Client: The target is cytidine deaminase.

Target sequence: MHPEDWQALHDRLLPEAIAAAASAWCPHSEFPVGAALLTADDRVIRGCNVENVSFGLTNCAERSALFSAISQGLAAGSFKGMLVYAPKVPVISPCGACRQVMLELMALDCPVICVGHDPAATRHWTVGKLLPGAFCEF

Starting binder sequence: SEMLRELRRMLQTLFEEDLELERMMMMAVAEAFRAERAGDEEMAEYYRELARRLMRMQFEATNKFDYVLEIYNELYDIEN

Computed backbone of the complex, before any changes:
Amino acid sequence: MHPEDWQALHDRLLPEAIAAAASAWCPHSEFPVGAALLTADDRVIRGCNVENVSFGLTNCAERSALFSAISQGLAAGSFKGMLVYAPKVPVISPCGACRQVMLELMALDCPVICVGHDPAATRHWTVGKLLPGAFCEF
Amino acid sequence: SEMLRELRRMLQTLFEEDLELERMMMMAVAEAFRAERAGDEEMAEYYRELARRLMRMQFEATNKFDYVLEIYNELYDIEN
């Protein structure tokens, strides 16, 4: 993917991910995260982290966006990109559980941009690079 | 290659640690919420602090995973 394409994706998705982080329900961790998912028809679906009293029901921003998209009828593997934003760290990376879900629901070459409060720390990944095929065989 | 297999083994260990820390952080959040509803603010704050400490540990584990992962991906592309 050319640097111009990364920048265009970043500029398209970052405002949405920032807005999503503002909606986070994280009263106990106080660590907001926002995600923006670009659909095949150029819509953006937001997700934010939501904490829950039940063990295992706390949900991350990436999963919130992906699950919303699937429940709206969008096809797995059809997404054109995702950006994940967290204001309280220099850069955020998807956690291991989110990487597994992303591998199942996103194309391997789908771009993923990880952003925090330090623009110089911004990371560019593809889904396949976040969790190589050797891991998905477990 | 032998190097790729060793890097994969290292990544598997770090990946499992990440998942464990997330699970523990979620438990701490749940316990903080439960203590809050029971009116035990002292225990609620203890578990909130524990959740934040576990989240920091997870962030550090994820950073190490990413450093090793970049090496793995580069070598994989060269060999395949």

All structures and outcomes here are computed predictions, untested by experiment.

Does L69F make this a better binder?

Consultant: No, it is predicted to be worse, so the starting design remains the running best. Neither leucine nor the bulkier phenylalanine at this helix 2 position yields a reliable bound structure, leaving no contacts to interpret.

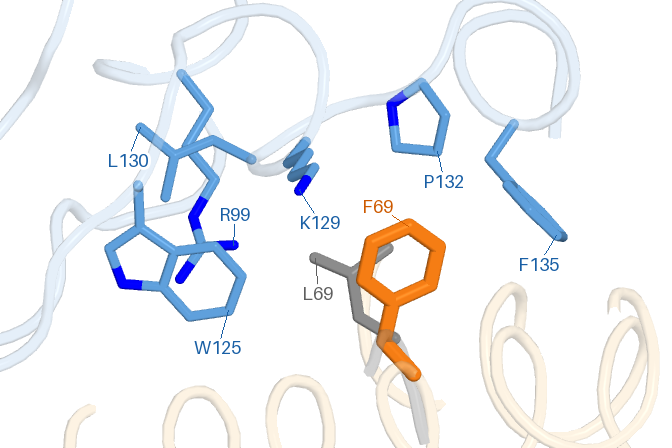
L69F near target W125, L130 and P132, with the old side chain gray, the new one orange and target residues blue. The close-ups each come from a single predicted structure, whose polar contacts are dashed; the text counts only contacts that most of the models share.

Client: Would F59V make binding worse or better?

Consultant: Better, in the prediction, and this variant becomes the running best. The binder now adopts a credible position, with its helix 2 residue V59 against target F31 and I92. A smaller hydrophobic side chain may fit this patch more easily.

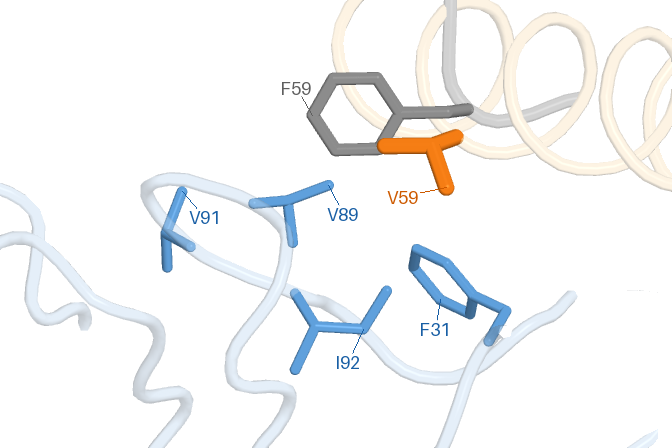
F59V beside target F31 and I92.

Client: What does E20M do to binding?

Consultant: It weakens predicted binding and is dropped. Neither side chain at this helix 1 position consistently reaches the target. Elsewhere, binder A30 loses its packing with target V53, and binder E36 with target H28, suggesting an indirect effect.

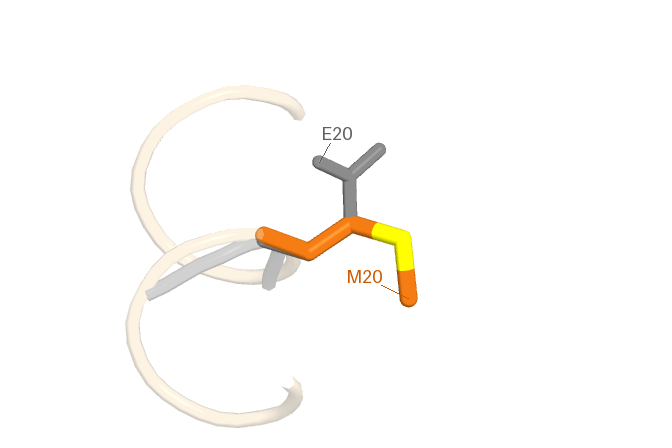
E20M, with no target residue close enough to show.

Client: How would you characterise the impact of R23E on the bound state?

Consultant: Its modelled stability is essentially unaltered, so the running best keeps R23. Both side chains rest against target F55 from helix 1, suggesting that their carbon stems matter more than their charge.

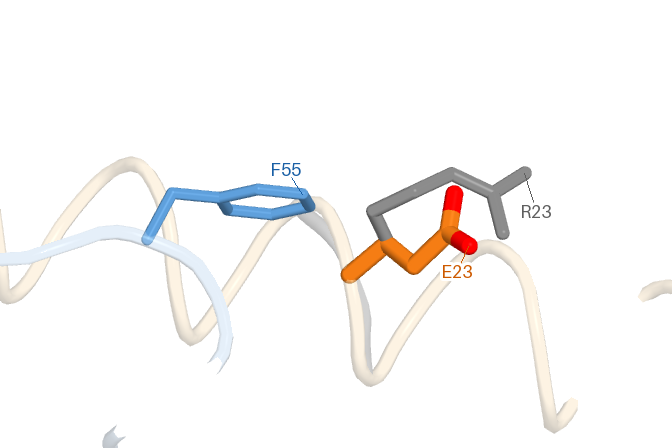
R23E beside target F55.

Client: Give a verdict on R23L with D66E: tighter, looser or the same?

Consultant: Far looser, by prediction, and both are discarded. In the running best, R23 meets target F55, while helix 2's D66 hydrogen-bonds to target S93, forms a salt bridge with target R99 and touches target W125. The variant cannot be placed reliably. Glutamate's extra length might upset that network, but neither replacement is isolated.

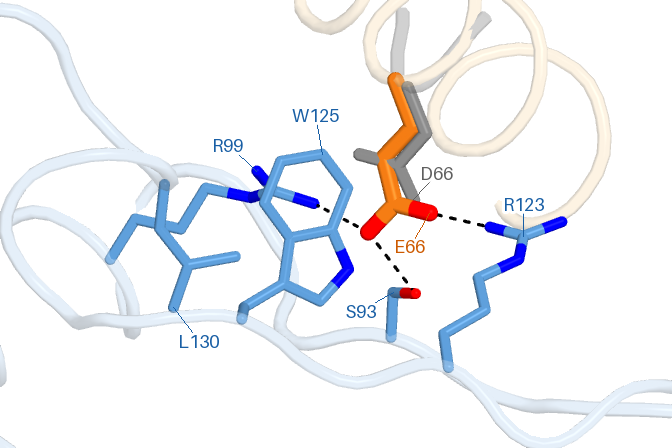
D66E among target S93, R99 and W125.

Client: Tell me whether E22K affects binding.

Consultant: It seems to: predicted binding weakens, so E22 stays. This helix 1 glutamate forms a salt bridge with target R63, whereas lysine only grazes target C95 and may be repelled by the arginine. Binder V29 gains contact with target V53, but binder F15 and D18 lose packing.

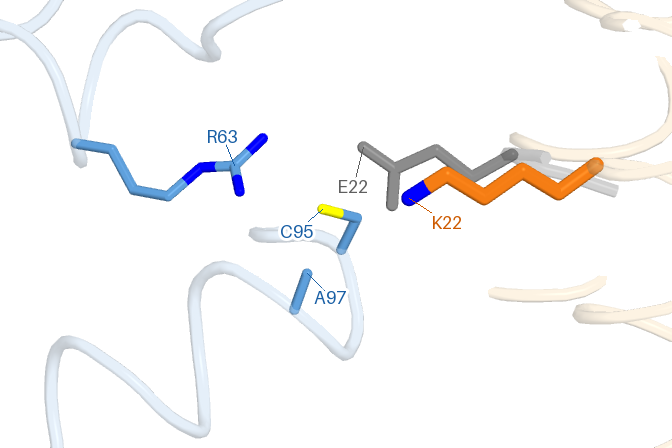
E22K near target R63, C95 and A97.

Client: Does E22N make a better binder?

Consultant: No, the model gives a worse one, and the running best stands. Short, neutral asparagine gives up the bridge to target R63 and finds no lasting partner. Binder V29 again reaches target V53, while binder F15, D18 and L19 lose contacts, so the cause may extend beyond charge.

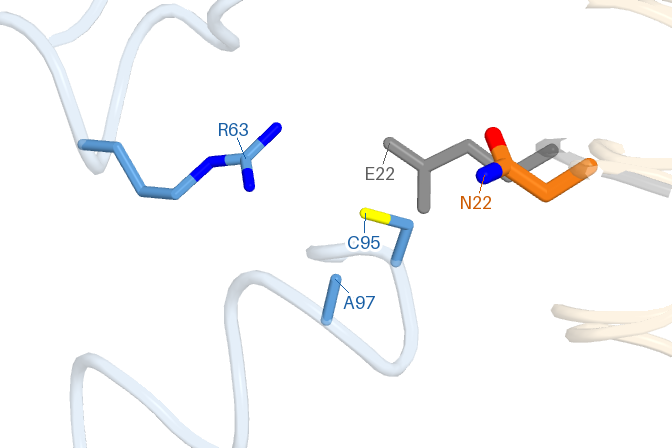
E22N near target R63, C95 and A97.

Client: Would V29I with T62I make binding worse or better?

Consultant: Better, as computed, and both carry forward. Binder position 29 in helix 1 keeps its contacts with target H28 and E51. In helix 2, I62 retains threonine's contact with target S93 and adds target C95, which binder D18 releases. Extra hydrophobic bulk may help, though the credit cannot be divided.

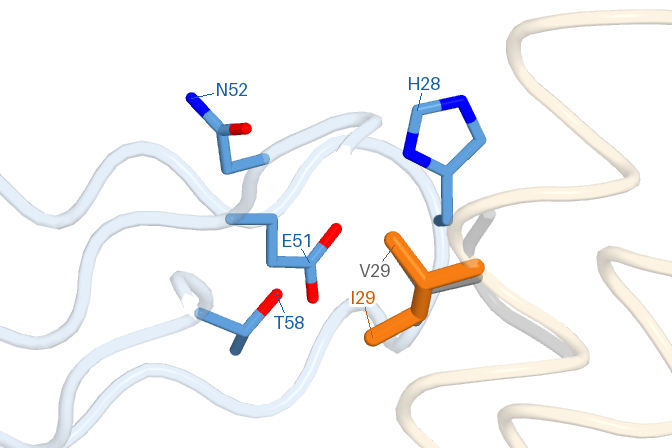
V29I beside target H28 and E51.

Client: What does Q12A do to binding?

Consultant: Nothing notable; predicted binding holds steady, and Q12 stays. Shortening this helix 1 side chain removes its contact with target F138, which apparently contributes little.

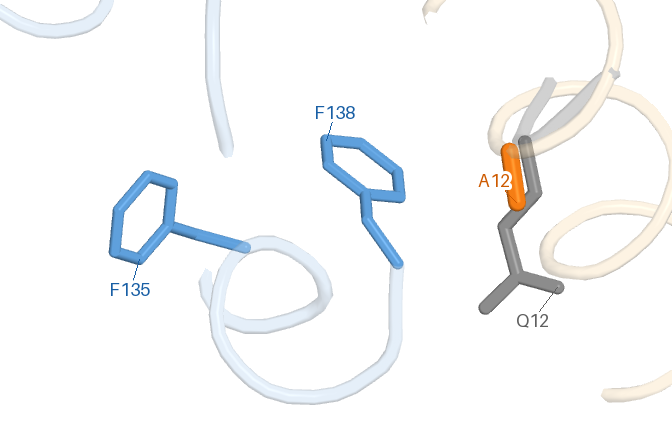
Q12A near target F135 and F138.

Client: How does R8L affect the bound state?

Consultant: The modelled complex is stabilised, and L8 joins the running best. Early in helix 1, leucine keeps arginine's contacts with target A134 and F135 and adds target P132. Binder F65 also gains target L131. This nonpolar patch plausibly prefers leucine to a charged residue.

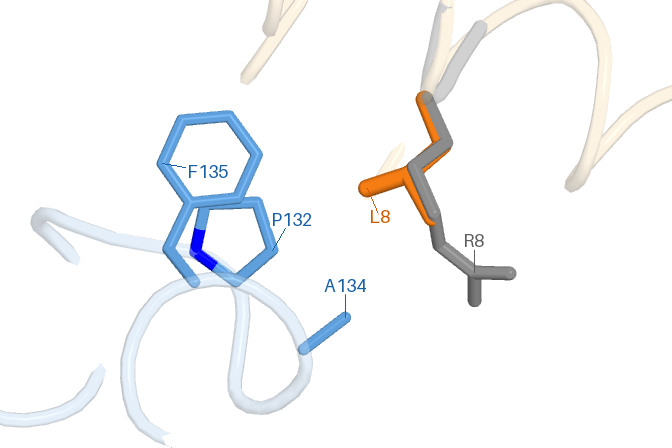
R8L beside target P132, A134 and F135.

Client: Your verdict on A44L: tighter, looser or the same?

Consultant: Tighter, by prediction, so it is kept. Alanine in helix 2 has no stable target contact, and leucine only brushes target H28. The benefit may come from rearrangement: binder F33 trades target W25 for P27, and binder R48 gains a hydrogen bond to target H28, as binder I29 loses its packing there and binder E36 its hydrogen bond.

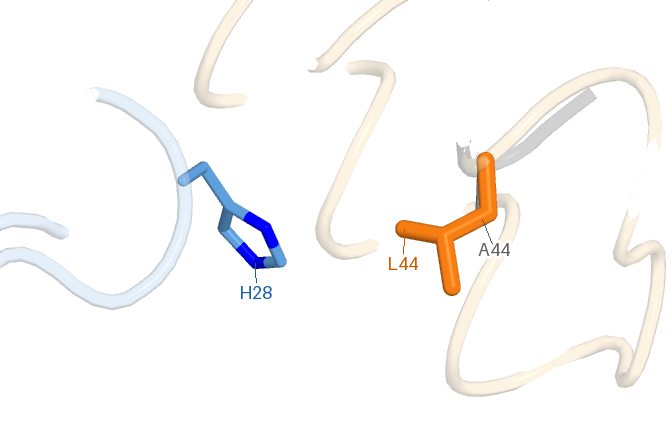
A44L near target H28.

Client: Tell me whether D18P with I29L affects binding.

Consultant: It seems to: predicted binding weakens greatly, and neither is kept. Binder D18 hydrogen-bonds to the backbone of target G96; proline loses that bond and may distort helix 1. Binder position 29 shifts from target E51 to H28 and F55, while binder L8 and F15 lose contacts. Proline is a plausible culprit, but its effect is not isolated.

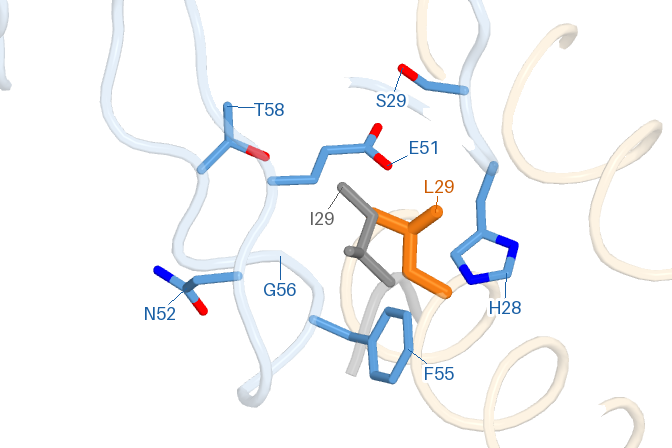
I29L among target H28, E51 and F55.

Client: Do E22L and F65I together make a better binder?

Consultant: No, it is predicted to be about the same, so the running best stands. Binder position 22 swaps its bridge to target R63 for a glancing contact with target A97. In helix 2, F65 lies against target R99, L131 and F135, whereas isoleucine merely skims that arginine. Other packing is both gained and lost. The contacts don't explain the tie, but the bridge appears dispensable in this combination.

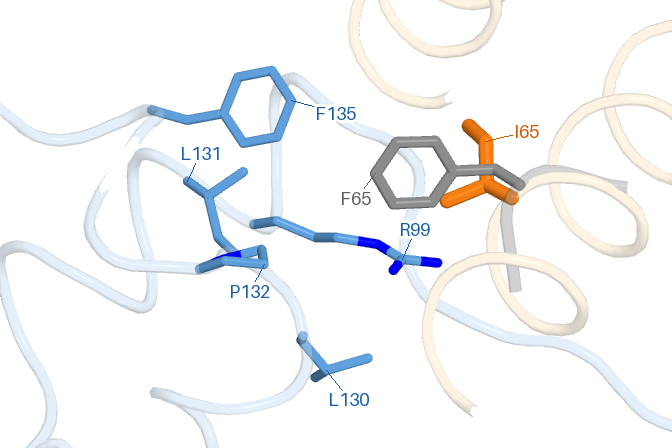
F65I near target R99, L131 and F135.

Client: Would R52K with E70N make binding worse or better?

Consultant: Neither, in the model, and they are not adopted. Both sit in helix 2. Lysine preserves arginine's contact with target S29 and salt bridge with target E30, presumably because it stays positive. Asparagine touches target W125 more lightly than glutamate does. Binder R48 exchanges its hydrogen bond to target H28 for bonds to target P27 and E30.

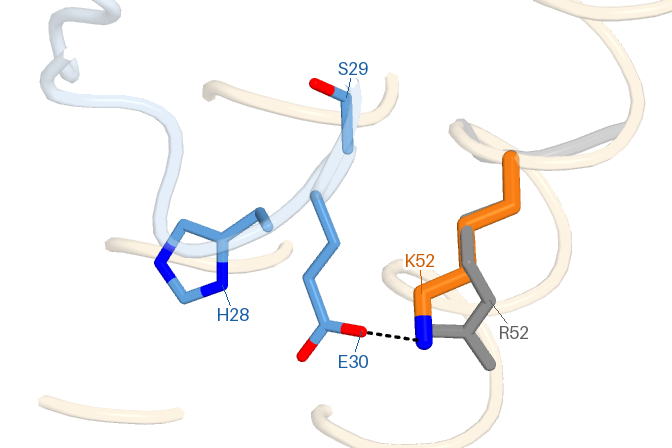
R52K beside target H28, S29 and E30.

Client: What does R23H do to binding?

Consultant: Nothing notable is predicted, so R23 remains. Histidine sits against target F55, which arginine only grazes in the running best, but the closer contact brings no evident benefit.

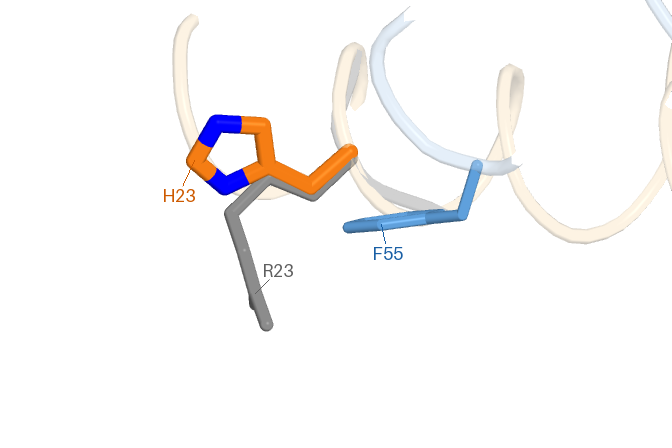
R23H beside target F55.

Client: How would you characterise the impact of R48G with M55V?

Consultant: The computed bound state is stabilised, and both helix 2 replacements are kept. Valine, like methionine, meets target F31. Glycine surrenders arginine's hydrogen bond and most of its packing with target H28, but binder E36 regains its own bond there. Binder F33 and R23 also settle against target W25 and F55, respectively. Smaller side chains may let helix 1 seat better, though neither replacement can take sole credit.

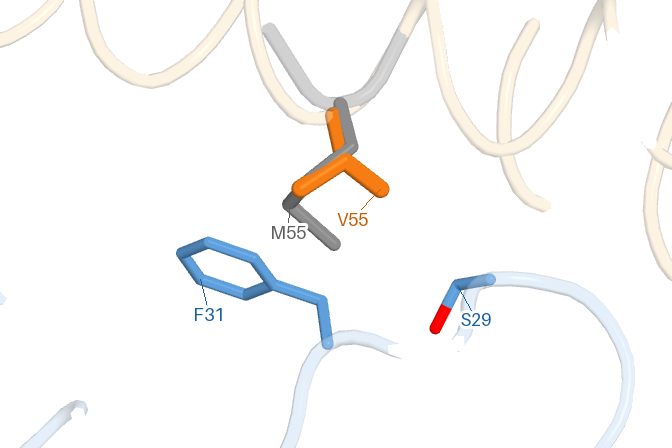
M55V near target S29 and F31.

Client: Which design is best overall?

Consultant: That variant, carrying R8L, V29I, A44L, R48G, M55V, F59V and T62I. It is predicted to bind far better than the start, with a confidently modelled interface.

Final sequence: SEMLRELLRMLQTLFEEDLELERMMMMAIAEAFRAERAGDEEMLEYYGELARRLVRMQVEAINKFDYVLEIYNELYDIEN

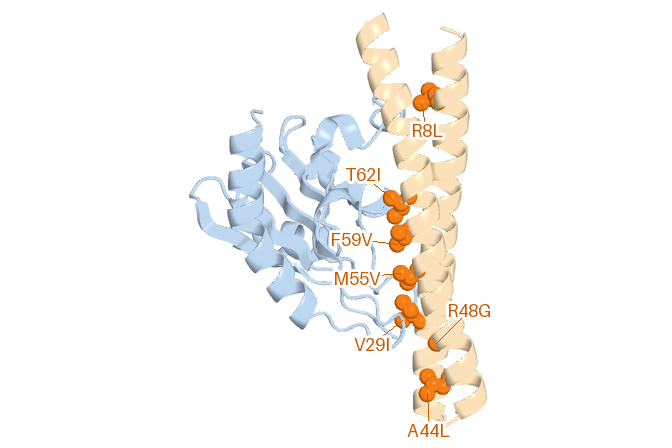
The final complex, with the target pale blue, the binder pale orange and side chains differing from the start as orange spheres.

Client: What does this target want from a binder?

Consultant: The predictions favor hydrophobic contacts along both helices. In helix 1, L8, L11 and F15 gather around target F135, M26 and M27 meet target F55, and aromatic F33 spans the loops holding target W25 and V53. In helix 2, compact V55 and V59 meet target F31, I62 meets target C95, and F65 and L69 cover target L130 to P132. Single replacements support valine at 59 and leucine at 8 and 44, the last perhaps indirectly; the others succeed in pairs.

The favored design also matches polar groups: acidic binder D66, E22 and D77 pair with target R99, R63 and K129, respectively. A positive residue at binder position 52 meets target E30, while binder D18 and E36 hydrogen-bond to target G96 and H28.

On the binder, the predictions tolerate alanine at 12 and glutamate or histidine at 23. They disfavor phenylalanine at 59 or 69, methionine at 20, lysine or asparagine at 22, and especially R23L with D66E, or D18P with I29L.